Mutational analysis of a minibinder against a Nostoc pentapeptide repeat protein

The target is a pentapeptide repeat-containing protein from Nostoc sp.

Target sequence: MYLTVKSADSIFVSQQKISKQVADIKHLYLLKKSDKAHWDYLVLRNLSFIPDLSGADLSNKDISFRNLSRANLSNTNLRGANLSGSDLSYTNLSGADLMGANLLAANLTGAILTGADLTPLEIVNGRIVSFSKTDLSHAKLVGATAEGIDFDRAILFQTIMPNGVTKRNYY

Starting binder sequence: MTPADMRVRSLASAYIYVVTNNGSADDYRFIRDGFNRFSPRGQRLFRRLARKFGREARAEAAQ

Predicted complex (target, then binder):
Amino acid sequence: MYLTVKSADSIFVSQQKISKQVADIKHLYLLKKSDKAHWDYLVLRNLSFIPDLSGADLSNKDISFRNLSRANLSNTNLRGANLSGSDLSYTNLSGADLMGANLLAANLTGAILTGADLTPLEIVNGRIVSFSKTDLSHAKLVGATAEGIDFDRAILFQTIMPNGVTKRNYY
Amino acid sequence: MTPADMRVRSLASAYIYVVTNNGSADDYRFIRDGFNRFSPRGQRLFRRLARKFGREARAEAAQ
């Protein structure tokens, strides 16, 4: 086998992987335009509407108090994003970059955070990012980077922690 | 804001879309059914949020 034949095959496979990580442009547009009423209507009325925001750049965006349940946010750039009060239940956040993101009071019930970067930054709008009142019940954090995170302020019920150990927390 | 409050807020937001976009009878029934499943506290929150979001929508239309 010659290198050029294997290289062409590798490039094709890589391009397929990259194309599967590209967000649905209509979904991303709708989210960015802040038309929350239309978005919430679609999420609630159309069970086939599963937002595909994978690979998107949402860094430093204010997406607080949004209904993002079930959304695909895999490999999304969420650095410094404001997700406070948002419903992220059952989302796919695998590989997402959440460094410095604000998750105060967010609902991450059932979310997949495998390989995500949760490293806090000291300042987001002059405030330290916090996990206070963040609901991580049934979330999967295996392999997530979580240095500096104070999980004692979060709800940890049946949560698989970054090291793979399941935590029980009644509060 | 609790997860229950998040569901209330989401339904109130969707209700405004239904009202402002000539929603179907099925849309209104869906909103009503969701509202009726809320606790009394949730129903009060829904009414407050729907009034707030409605005022905001009208203010934007007047611009």

All structures and binding outcomes described here are computed, and none has been measured.

(1) According to the structural model, the binder mutation F30W increases binding to the target. In the starting design, F30 on binder helix 2 rests against target L44 and R45. Tryptophan keeps both contacts and also reaches target Y41, although binder A14 loses its contact with target D40. The larger ring probably helps by covering more of this helical surface. The mutant becomes the current lead.

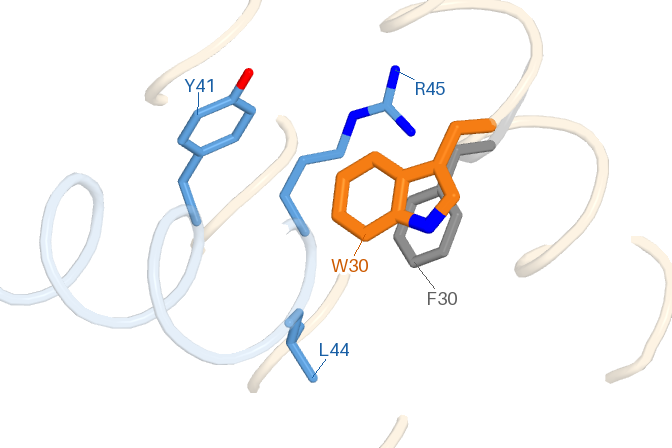
F30W is shown with target Y41, L44 and R45, with the old side chain in gray, the new one in orange and target residues in blue. Each close-up shows one of several predicted models, with close polar atoms joined by dashes; the text follows the consensus of the predictions, so the two can differ.

(2) The binder is modified through M6A+R9L, and its predicted affinity falls sharply. On helix 1 of the current lead, M6 lies across target G85, S86, D87, A106 and N107, while R9 leans on target F65 and hydrogen-bonds to the G85 backbone. The mutant cannot be placed reliably on the target. Alanine lacks the reach of methionine, and a leucine side chain cannot form a hydrogen bond, so either mutation could be responsible.

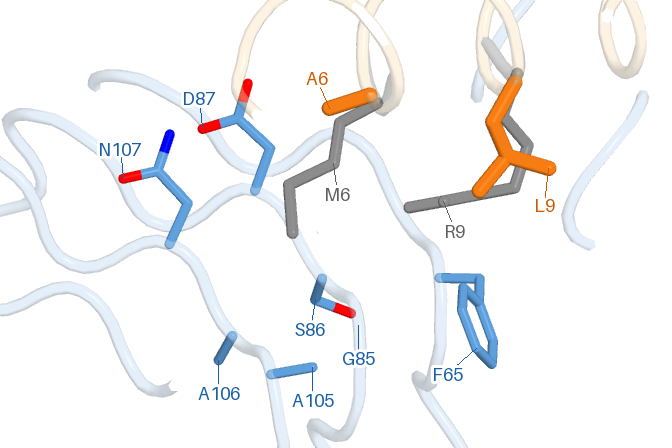
M6A+R9L is shown with target F65, G85 to D87 and A105 to N107.

(3) With S10E+W30F in place, the binder is expected to bind far worse than the current lead. Binder S10, on helix 1, touches target L44 and hydrogen-bonds to target N67 in the lead, whereas the mutant has no dependable bound arrangement. Glutamate may be too long for this site and would bring negative charge near target D40. Its effect cannot be separated from that of giving up binder W30.

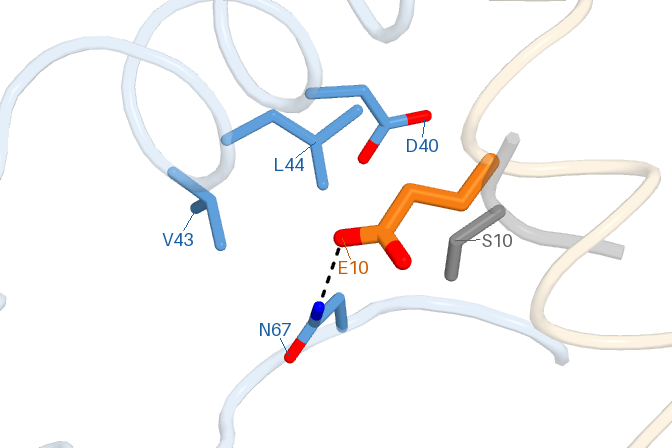
S10E is shown with target D40, V43, L44 and N67.

(4) Carrying D27F, the binder is severely impaired in predicted binding relative to the current lead. D27, on binder helix 2, contacts and hydrogen-bonds to target Y41 and forms a salt bridge with target R45. The mutant's position on the target is uncertain. Phenylalanine can supply neither polar interaction, which suggests that added hydrophobic surface is a poor substitute for the carboxylate here.

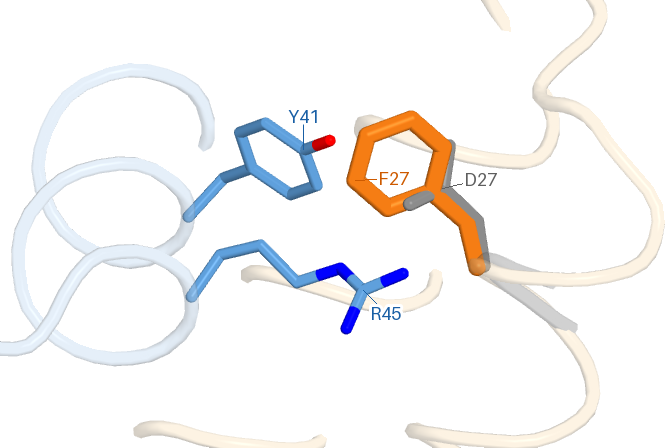
D27F is shown with target Y41 and R45, with the mutant overlaid on the earlier design's pose.

(5) When A14R is introduced into the current lead, modelled binding is greatly weakened. The methyl group of A14, on binder helix 1, sits against target Y41. No well-defined complex emerges with arginine, most likely because a long, charged side chain does not fit where the binder and target helices approach closely.

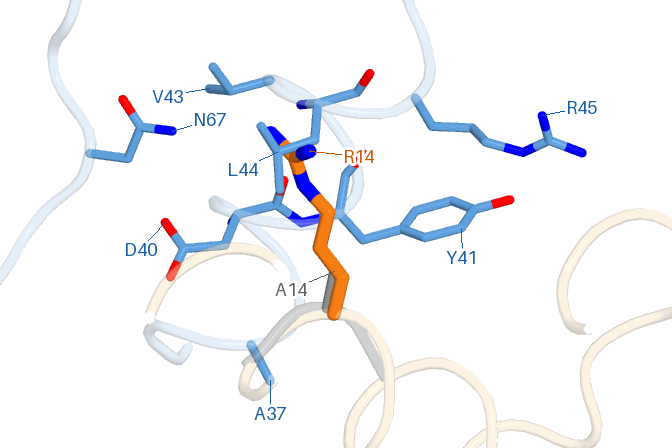
A14R is overlaid on the earlier design's pose, with target A37, D40, Y41, V43, L44, R45 and N67.

(6) According to the structural model, P3H+W30Q markedly decreases binding. In the current lead, P3 at the start of helix 1 only grazes target N107 and D135, whereas W30 covers target Y41, L44 and R45. The mutant gives no trustworthy set of contacts. Loss of the aromatic ring is a plausible cause, but the histidine may also contribute.

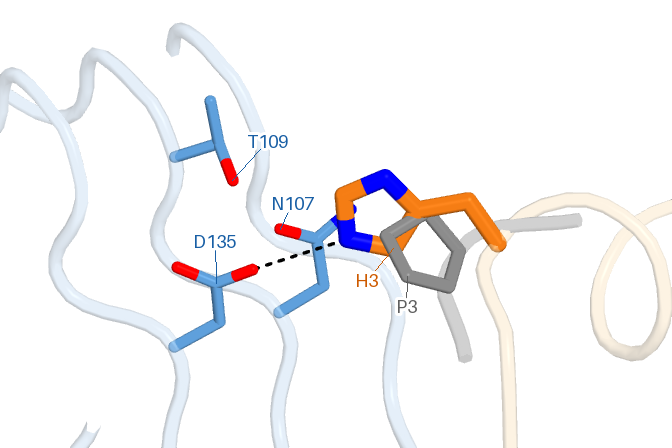
P3H is shown with target N107, T109 and D135.

(7) The mutations M6Y+S13K modify the binder, and its computed affinity drops steeply. In the lead, S13 on helix 1 contacts target D40 and hydrogen-bonds to both that residue and the backbone of target K36. The mutant does not settle into a clear binding mode. A rigid tyrosine may fit poorly on the loops that binder M6 covers, or lysine may disrupt the serine's hydrogen bonds. The pair does not distinguish these explanations.

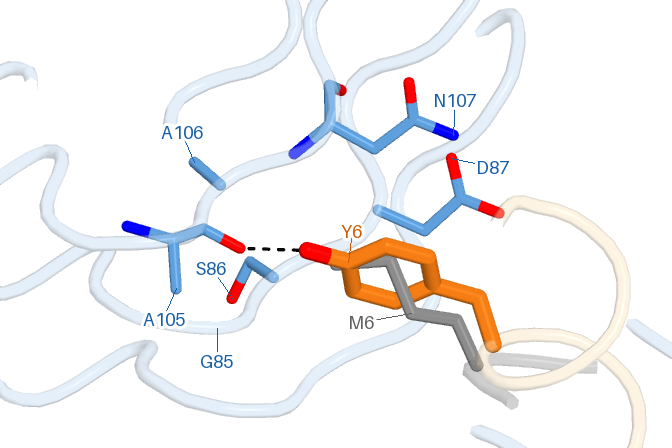
M6Y is shown with target G85 to D87 and A105 to N107.

(8) With M6H+A14K in place, the binder is predicted to bind much more weakly, and its placement is unresolved. Histidine puts a polar ring where binder M6 lay along the target loops, and lysine adds length and charge where binder A14 met target Y41. The result resembles that of A14R and is consistent with crowding at position 14, although neither mutation is tested alone.

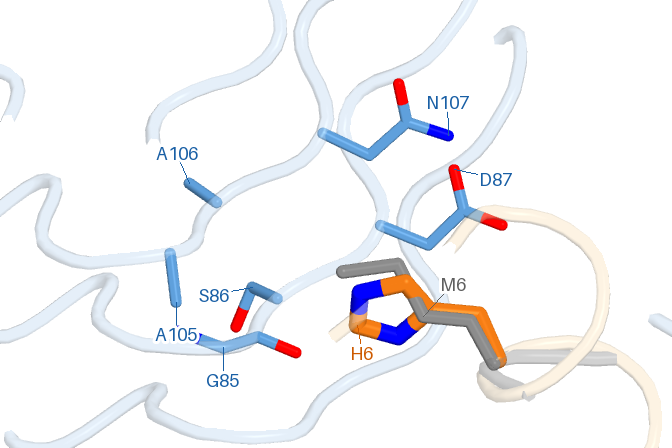
M6H is overlaid on the earlier design's pose, with target G85 to D87 and A105 to N107.

(9) Carrying P3L, the binder shows improved predicted binding relative to the current lead. Where proline made only glancing contact, leucine sits against target S89, N107 and T109. Binder L11 also picks up a contact with target L44. The longer nonpolar side chain appears to extend the interface onto loop surface that proline could scarcely reach. This mutant, now P3L+F30W, becomes the current lead.

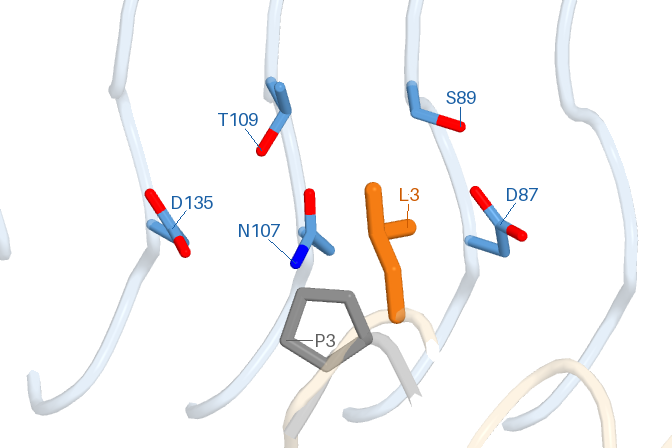
P3L is shown with target D87, S89, N107, T109 and D135.

(10) When S10I+W30F is introduced into the current lead, predicted binding is strongly weakened, and no reliable complex is obtained. Isoleucine cannot keep the hydrogen bond from binder S10 to target N67, and its branched side chain may crowd target L44. The return to phenylalanine also undoes an earlier gain, so the loss cannot be assigned to position 10 alone.

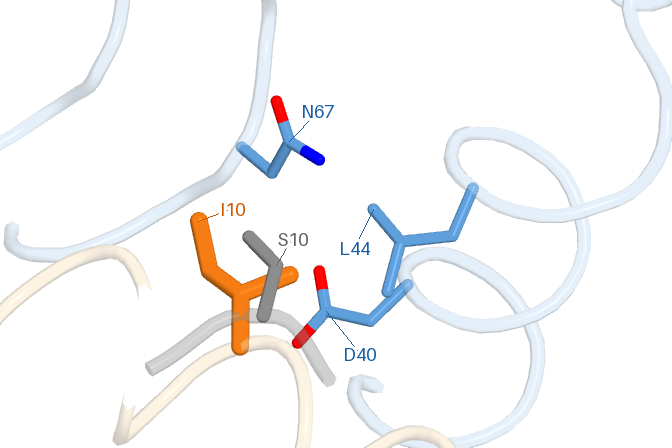
S10I is shown with target D40, L44 and N67.

(11) According to the structural model, S13R+F38Y increases binding. Binder R13 exchanges the serine's hydrogen bonds for a salt bridge with target D40 and a hydrogen bond to the backbone of target F65. It also lies along target K36, A37 and D40, despite the nearby positive charge of K36. Elsewhere, binder M6 gains contact with target G85, and binder S10 gains a hydrogen bond to target D40. Binder position 38, in a loop, makes no persistent target contact as either residue, so S13R is the likelier contributor, though it is not isolated. Both mutations are carried forward in the new lead.

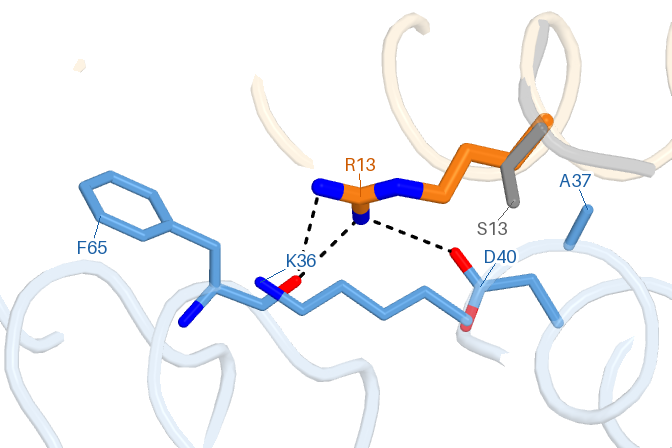
S13R is shown with target K36, A37, D40 and F65.

(12) The binder is altered by A14G, and its predicted affinity falls far below that of the current lead. Alanine rested on target Y41, but glycine only brushes target A37 and Y41, and the binder shifts on the target. Loss of the methyl contact and glycine's low helix propensity may both matter. Together with A14R, this suggests a narrow size tolerance at position 14.

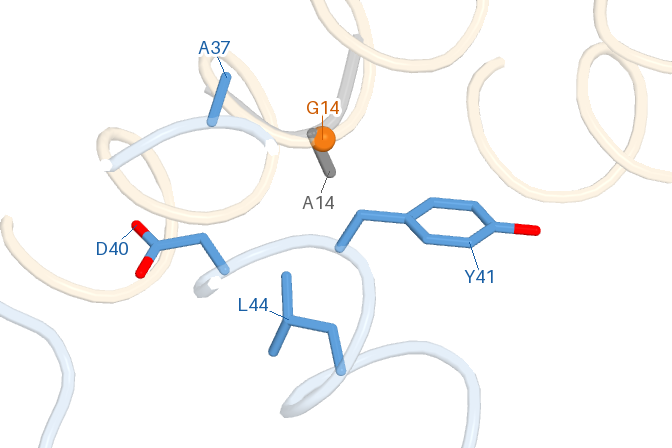
A14G is shown with target A37, D40, Y41 and L44.

(13) With S10L in place, the binder is expected to bind far worse. S10 in the current lead hydrogen-bonds to target D40 and N67 and fits against target D40 and L44, while the mutant has no credible bound orientation. Because binder W30 is retained, this loss traces to position 10 itself. The site probably needs a small polar side chain, which also fits the glutamate and isoleucine mutants.

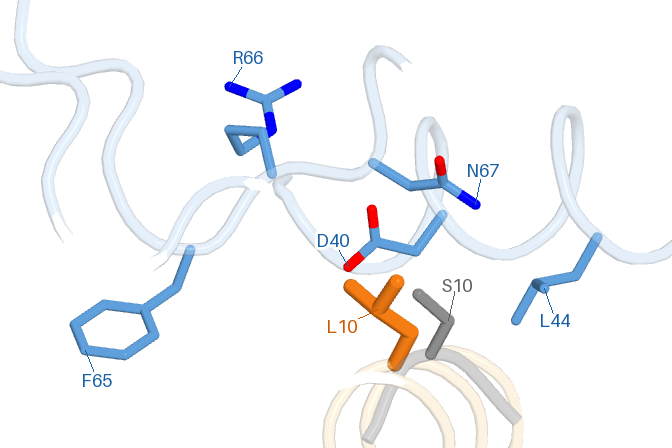
S10L is shown with target D40, L44, F65, R66 and N67.

(14) Carrying D26E, the binder is essentially unchanged in predicted binding. D26, on binder helix 2, hardly reaches target R45, and the longer glutamate forms a salt bridge with it. The contacts do not explain why this brings no clear gain, although R45 is already paired with binder D27. The mutation is not carried forward.

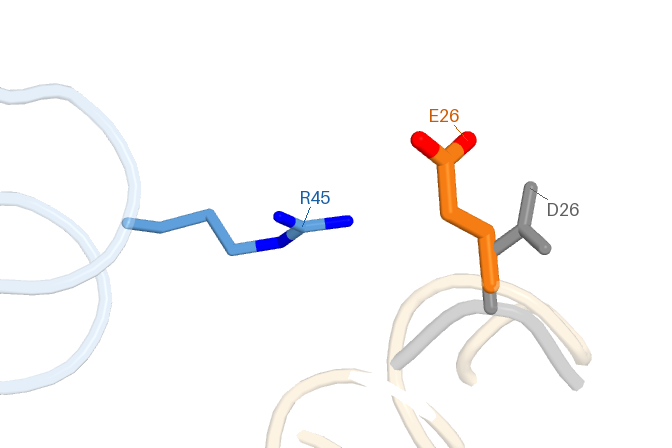
D26E is shown with target R45.

(15) When M6N is introduced into the current lead, computed binding is weakened. Methionine spans target G85, S86, D87 and N107, whereas asparagine only skims G85, S86 and N107. Binder L3 also loses its contact with target S89. The shorter, polar side chain seems unable to fill this stretch of the interface, and the lead is retained.

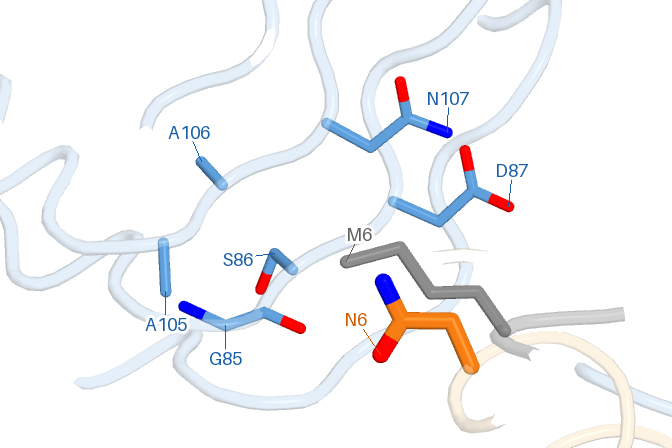
M6N is shown with target G85 to D87 and A105 to N107.

(16) According to the structural model, W30D greatly decreases binding. The tryptophan that covered target Y41, L44 and R45 is gone, and the mutant cannot be positioned with confidence. Aspartate could in principle pair with target R45, but the result suggests that broad nonpolar contact matters more here than complementary charge.

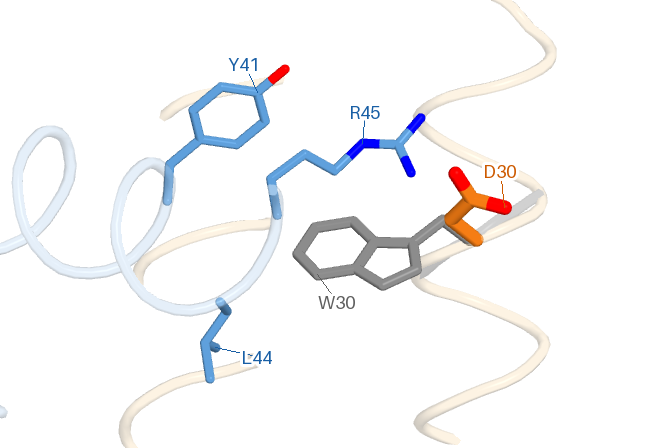
W30D is overlaid on the earlier design's pose, with target Y41, L44 and R45.

The best design overall is mutant 11, which differs from the start by P3L+S13R+F30W+F38Y. It is predicted to bind far better than the starting design, and its interface is modelled with confidence.

Final binder sequence: MTLADMRVRSLARAYIYVVTNNGSADDYRWIRDGFNRYSPRGQRLFRRLARKFGREARAEAAQ

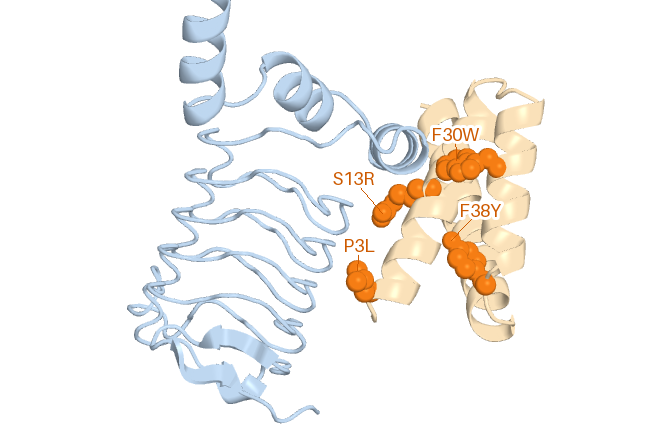
The whole final complex is shown with the target in pale blue, the binder in pale orange and the side chains that differ from the start as orange spheres.

The predictions favor a binder that covers both the target's helical surface from K36 to R45 and the neighboring loops. On binder helix 2, they favor a large aromatic residue at position 30, with tryptophan ahead of phenylalanine, and an aspartate at position 27 to engage target Y41 and R45. At the start of helix 1, they favor nonpolar side chains long enough to reach the loops: leucine at position 3 against target S89 and N107, and methionine at position 6 across target G85 to D87 and N107. Further along, they favor serine at position 10 to hydrogen-bond with target D40 and N67, and alanine at position 14 against target Y41. Arginine at position 13 appears to suit target D40, although its gain comes together with F38Y. Binder R9, L11, Y17 and V18 also form part of the interface, but none is varied on its own.

The predictions disfavor bulk at binder positions 10 and 14, glycine at 14, a short polar residue at 6, phenylalanine at 27 and aspartate at 30. An additional salt bridge to target R45 from position 26 offers no clear predicted benefit.